The target is the head completion nuclease: MKWCDVTPSVTEWGSEEIIIPYISPVDGRRHRYFPDFYVKVKGKKYLVEVKPFKQTLEPKTQKRHTKRYINEVVTYAVNQAKWKAATEFCKDNSWEFMLITEKELKI

The starting antibody Fv, numbered sequentially along each chain, is: VH: EVQLVQSGAEVKKPGSSVKVSCKASGGTFSKLFFSWVRQAPGQGLEWMGVIFLIRGYINYAQKFQGRVTITADESTSTAYMELSSLRSEDTAVYYCAREPYSSSLLDSWGQGTLVTVSS VL: NFMLTQPHSVSESPGKTVTISCTRSSGSIGKFSVQWYQQRPGSAPTTVIYEDDKRPSGVPDRFSGSIDSSSNSASLTISGLKTEDEADYYCQSGGYYKLTTVFGGGTKLTVL

Modelled complex:
């Protein structure tokens, strides 16, 4: 589903209205995640996160563990924990979690 | 270490407004949530609202919706709370408190500002 | 849209143990962090427990926190009570919606 296909039908939205608790893989502690948008389209509620497409991909394994590579692995792991928790919230409440990148926005 | 210093005590007449300031030092002002909490004499803590500067997010407790305005000035690292249409029941100590991005813990509190509403 | 309910007051003798409850009216207590604050007269609140069971630096280990999912409640336990523990105690938690923060009604602890 493209973002532009649902935008004309949006009947309700808000930003940072939803707080999703998750366990961070970095420190094993409970953190808070603030999804980018809440929208309502034709009676269905969506929780939307906007991220660069590259950040949705698992980093390629590298022999040399540079600072940049370590940051990419950590970012990916944290995002996966957040999105899993958001998906569980949506499932429990009959919402849908949507991850939107520049590919969906065609910008 | 973040420190929060509030403006001084005020005496107000019913029907007027009060604006309490909270100046933050020792941290990154824009990365914080600032909550306002009040406490009437002999009563418990009552959350009034929060501002989060990076995303421009503001939320008020339903009880105060329409009477409270929370703002912030990043250039002076100061948060503000204004309460309008004051009544005697609004006599309380007003606290600002800091909340970090990752946690709902109010980990730094201002010293409190006594606002007395009397005729 | 939830409440946190605490007993109005508790009392106990020095050296004994007291437990202060904090019951959540809706939603799971275990989904969101619970904080506990101590407040002495004329002072701003200070943290004694955060993230359910963690102590800030400088808080004695006789202060402990716990969660009981079956009763949907949190507890603050103070063992080895001292007269300086006499204060008001508040629990605090949040929810999924709108950055709302909720305090319990507060519990006055008297050490007799």

All structures and effects described here come from computational prediction, and real binding may differ.

We begin with heavy-chain R55→K. The arginine lies against target E16, forms salt bridges with E16 and D36, and hydrogen-bonds to the backbone of target F34. Following the change, the complex is predicted to be less stable. No reliable pose emerges, but since lysine keeps the charge, arginine's reach and broad hydrogen-bonding head probably matter. The starting sequence remains our working design.

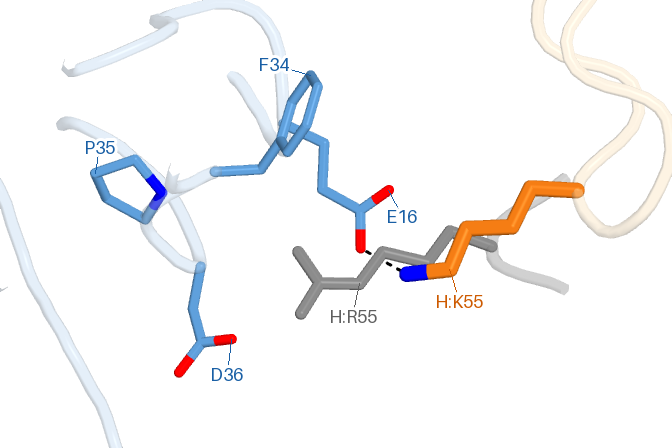
Heavy-chain R55→K is shown with target E16, F34, P35 and D36, with the old side chain gray, the new one orange and target residues blue. Only one of the repeated predictions is pictured each time, with dashes for its possible hydrogen bonds; some don't hold up in repeat predictions, and the text doesn't count them.

Two positions along is heavy-chain Y57→L, replacing a tyrosine that rests on target E16. Predicted binding drops sharply. The modelled complex is too uncertain to read contacts from, though leucine may be a poor substitute for a flat aromatic ring. We keep the tyrosine.

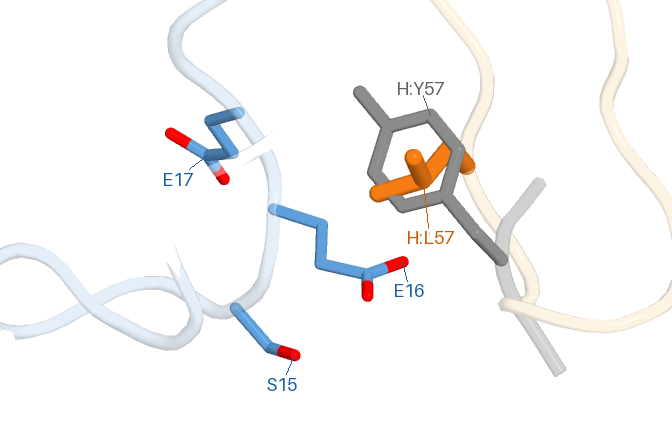
Heavy-chain Y57→L is shown with target S15, E16 and E17.

Now consider light-chain S33→N/K54→R. The serine, in CDR-L1, hydrogen-bonds to target R30, while the lysine, in CDR-L2, has no consistent partner. In this mutant, predicted binding is enhanced, and it becomes the working design.

The asparagine lies against target R30 and hydrogen-bonds to both its side chain and its backbone. The new arginine touches target R29 despite their like charges. Nearby, light-chain D53 gains a salt bridge to target R29, and the light-chain K31 and E51 backbones bond to target R30 and R29, respectively. This richer polar network probably explains the gain, though we cannot credit either change alone.

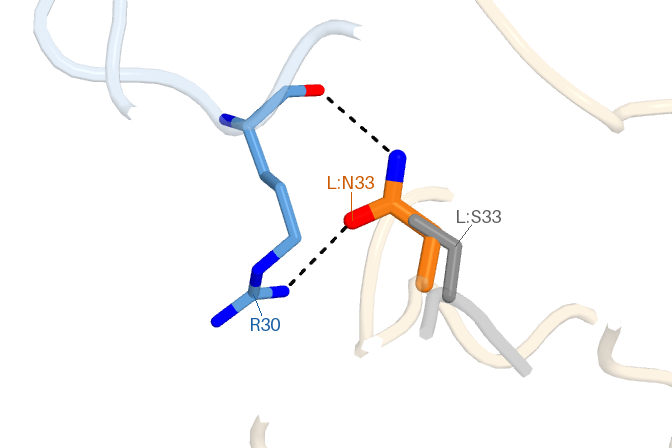
Light-chain S33→N is shown with target R30.

Next comes heavy-chain F33→W/S102→V. The phenylalanine contacts target R32 and F34, and the serine, in CDR-H3, touches target H31 and pairs backbones with R32. The combination is predicted to reduce affinity, so we set it aside. Tryptophan retains only the F34 contact, valine hardly reaches H31 or R32, and some light-chain hydrogen bonds to target R30 disappear. The larger ring or the branched valine could be displacing the loops.

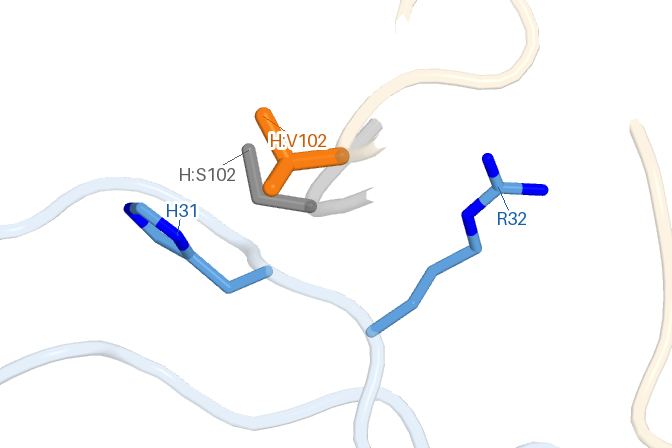
Heavy-chain S102→V is shown with target H31 and R32.

Light-chain D52→L replaces a CDR-L2 aspartate that forms a salt bridge with target R30. Carrying it, the binder is expected to bind less well than the working design. Leucine only grazes the arginine and cannot balance its charge, which likely accounts for the loss. The aspartate stays.

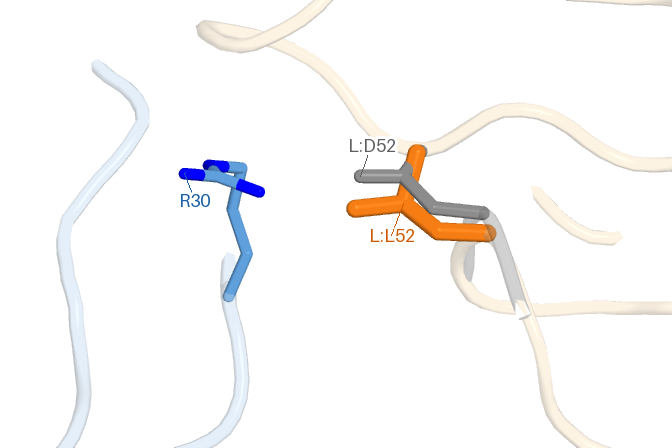
Light-chain D52→L is shown with target R30.

Now take heavy-chain Y57→F/light-chain L99→Y. In the working design, the tyrosine leans on target E17 and the leucine on target I19 and F34. The modelled complex is about equally stable, and neither change is kept. Phenylalanine preserves the E17 contact, while the new tyrosine touches I19 but loses F34. Together with the earlier leucine mutant, this suggests that the ring at heavy-chain 57 matters more than its hydroxyl.

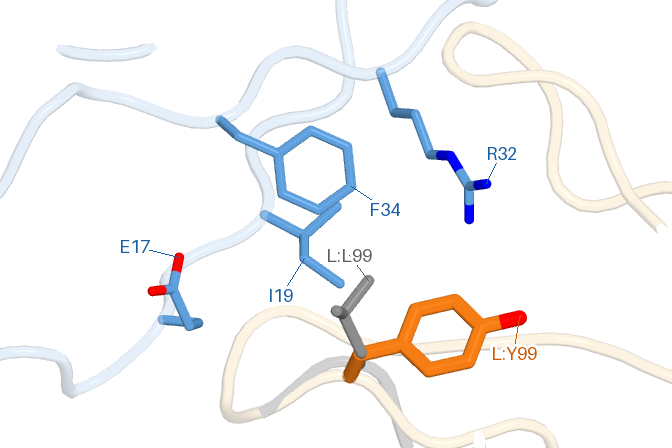
Light-chain L99→Y is shown with target E17, I19, R32 and F34.

Heavy-chain S104→W enlarges a CDR-H3 serine that just brushes target R32. Predicted binding stays roughly level. The tryptophan spreads across target P21, R30, H31 and R32, so the contacts alone do not explain the lack of gain. Perhaps covering these largely polar residues costs as much as the packing returns. We retain serine.

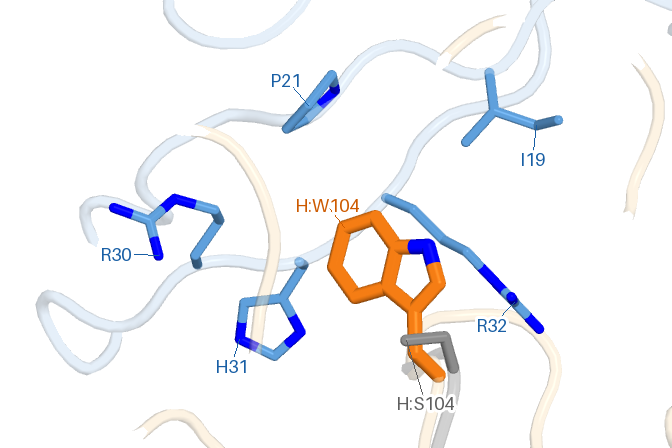
Heavy-chain S104→W is shown with target I19, P21, R30, H31 and R32.

Light-chain N33→W/Y97→M replaces the asparagine bonded to target R30 and a CDR-L3 tyrosine resting on target I18 and F89. This mutant's computed binding is greatly diminished, and we leave it behind. It yields no trustworthy pose. Tryptophan may crowd a polar site, or methionine may fit the hydrophobic patch less well than a ring, but we cannot separate the two.

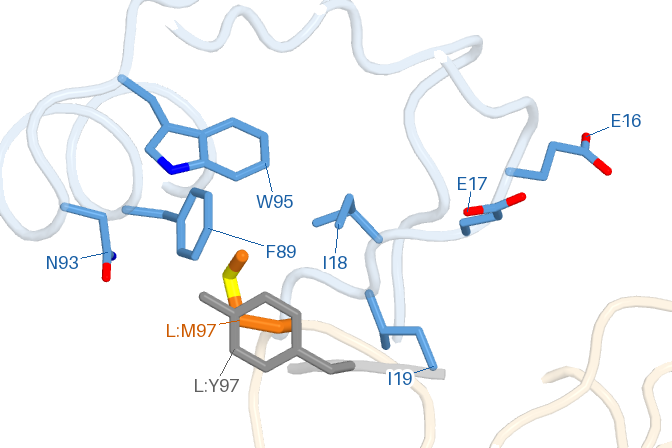
Light-chain Y97→M is shown with target residues including I18, F89 and W95.

With heavy-chain F33→H/S102→R, we return to the phenylalanine against target R32 and F34 and the serine against target H31 and R32. The pair is predicted to enhance affinity, and both changes enter the working design.

The histidine makes no lasting contact. The arginine keeps the backbone pairing with target R32, rests against and hydrogen-bonds to H31, and reaches D27 for a salt bridge. Heavy-chain F52, R55 and Y57 also gain packing. The long, positive side chain looks the likelier contributor, although this pair alone cannot establish that.

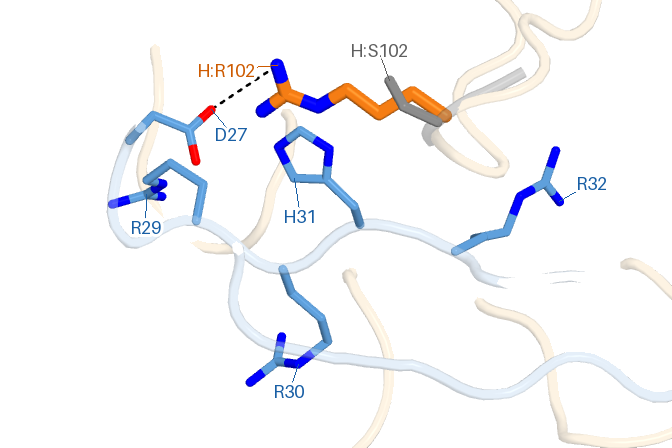
Heavy-chain S102→R is shown with target D27, R29, R30, H31 and R32.

Next is heavy-chain S103→E/light-chain Y97→F. The serine's backbone bonds to target R32, and the tyrosine now contacts target I18, F89 and W95. Relative to the working design, predicted binding is severely impaired, so neither is adopted. Glutamate keeps the backbone bond, but phenylalanine loses W95, and heavy-chain R102 loses its contacts with target D27 and H31. The new acid may divert its arginine neighbour, though the reduced aromatic packing could also contribute.

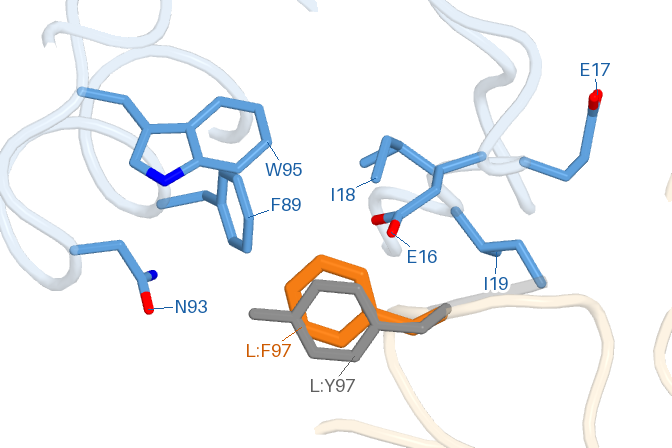
Light-chain Y97→F is shown with target residues including I18, F89 and W95.

Heavy-chain R102→Q/light-chain N33→D alters the arginine engaging target D27, H31 and R32, and the asparagine holding target R30. The resulting complex is expected to be less stable, and the working design stands. Glutamine still touches H31 and bonds to the R32 backbone, but the D27 bridge is gone. Aspartate trades asparagine's contacts for a salt bridge with R30, which apparently does not cover the combined losses.

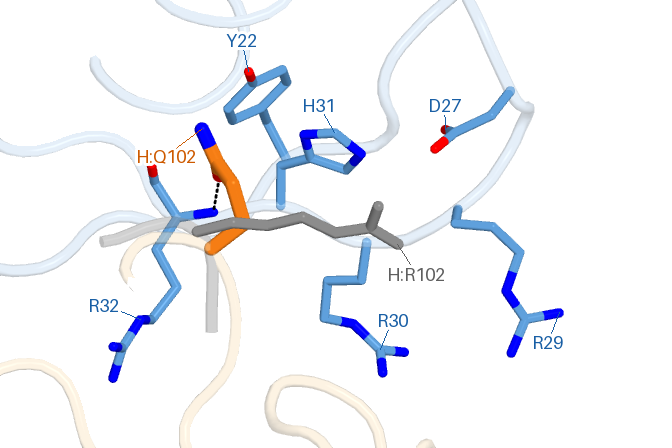
Heavy-chain R102→Q is shown with target residues including D27, H31 and R32.

Heavy-chain R102→S/light-chain K98→Y changes that same arginine, along with a lysine that forms a salt bridge with target E16 and pairs backbones with E17. Modelled binding drops steeply, and we keep neither. Both positions hold their backbone bonds but lose their salt bridges, a plausible cause. Tyrosine settles against target E17 and light-chain K31 finds target D92, evidently without compensating.

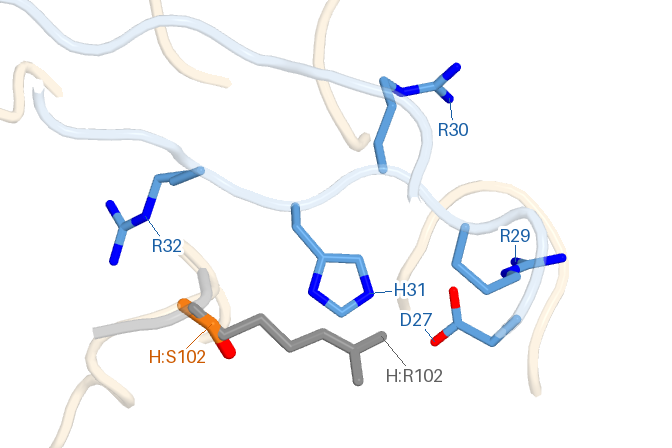
Heavy-chain R102→S is shown with target D27, R29, R30, H31 and R32.

In light-chain Y96→N, the original tyrosine pairs backbones with target I19 and lies on P21 and F89. The mutant's predicted binding is essentially preserved. Asparagine keeps the pairing and the F89 contact, loses P21, and adds a hydrogen bond to the I19 backbone, which may offset the lost packing. Tyrosine remains in the working design.

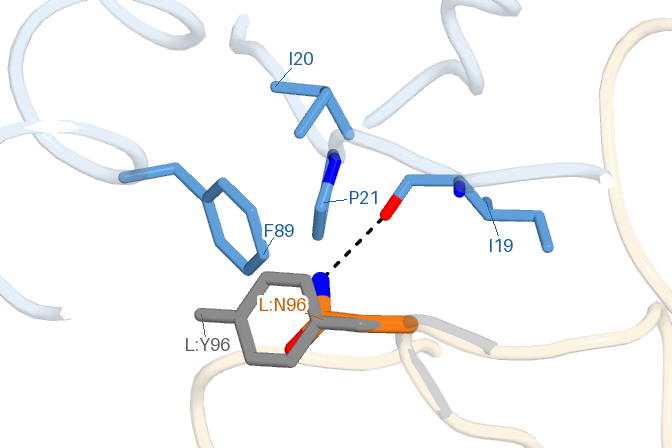
Light-chain Y96→N is shown with target I19, I20, P21 and F89.

Now we see heavy-chain R102→S alone, removing the side chain that reaches target D27 and H31. This is predicted to be a strongly affinity-reducing change. Serine makes only glancing contact with target H31 and R32, and heavy-chain Y57 slips off target E16. This isolates the arginine's contribution and suggests that it drove the gain when it arrived with histidine. We keep it.

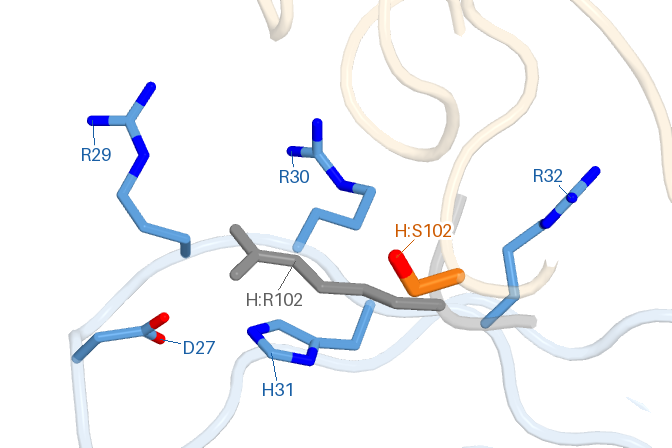
The single change heavy-chain R102→S is shown with target D27, R29, R30, H31 and R32.

Heavy-chain R55→I replaces an arginine that now rests on target E17 and F34, forms a salt bridge with E17, and bonds to the backbones of F34, P35 and D36. With isoleucine, expected binding is badly impaired relative to the working design, so arginine stays. No dependable pose is available, but a short hydrocarbon side chain could supply none of those polar interactions.

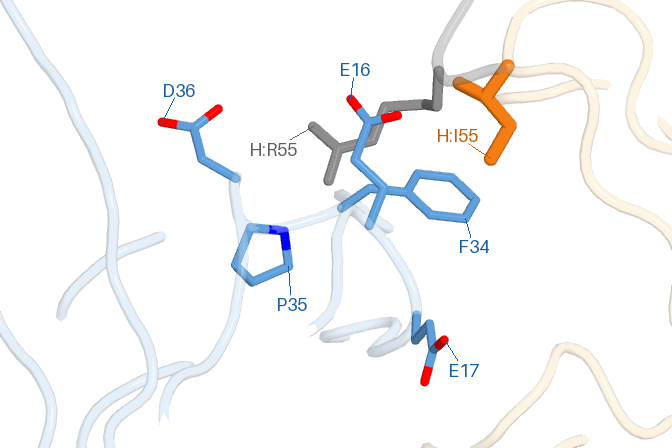
Heavy-chain R55→I is shown with target E16, E17, F34, P35 and D36.

Heavy-chain H33→I replaces the CDR-H1 histidine, which has no regular target partner. Following this change, the complex is predicted to be more stable, and we carry it forward. Isoleucine merely skims target R32, while heavy-chain F52 gains contact with target E17 and heavy-chain R55 loses its packing against target F34. These contacts do not clearly explain the gain, which may be indirect.

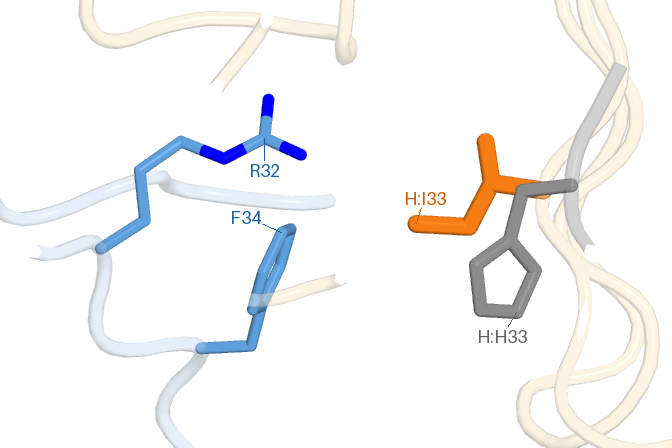
Heavy-chain H33→I is shown with target R32 and F34.

The best design overall carries heavy-chain F33→I/S102→R and light-chain S33→N/K54→R. It has a confidently modelled interface and is predicted to bind far better than the start.

Its sequence is: VH: EVQLVQSGAEVKKPGSSVKVSCKASGGTFSKLIFSWVRQAPGQGLEWMGVIFLIRGYINYAQKFQGRVTITADESTSTAYMELSSLRSEDTAVYYCAREPYRSSLLDSWGQGTLVTVSS VL: NFMLTQPHSVSESPGKTVTISCTRSSGSIGKFNVQWYQQRPGSAPTTVIYEDDRRPSGVPDRFSGSIDSSSNSASLTISGLKTEDEADYYCQSGGYYKLTTVFGGGTKLTVL

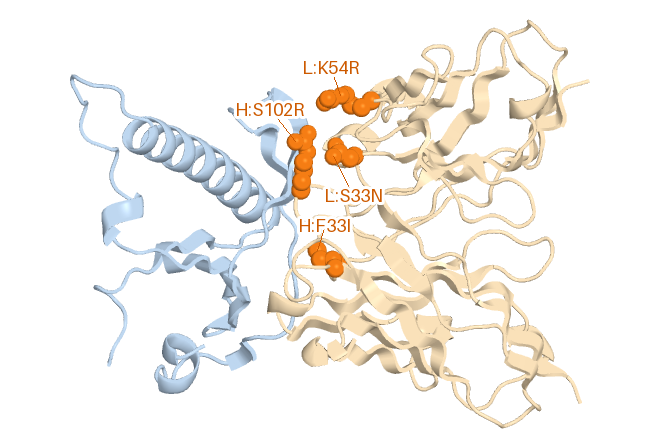
The final complex is shown with the target pale blue, the binder pale orange and side chains that differ from the start as orange spheres.

So what does this target want? The predictions favor arginine at heavy-chain 102, reaching target D27, and at heavy-chain 55, engaging target E17 and the backbone from F34 to D36. They favor polar and acidic partners for the target's own arginines: light-chain N33 and D52 meet target R30, light-chain E51 and D53 meet target R29, and heavy-chain E99 and the CDR-H3 backbone meet target R32. Of those acids, only D52 is tested directly.

They also lean toward an aromatic ring at heavy-chain 57, isoleucine over histidine at heavy-chain 33, and tyrosine at light-chain 97 against target I18, F89 and W95, although that last preference rests on paired changes. Extra bulk at heavy-chain 104 brings no predicted benefit. What the predictions discourage is replacing either key arginine, even with lysine at heavy-chain 55, putting hydrophobic side chains in place of the polar partners of target R30, and, more tentatively, placing an acid beside heavy-chain R102.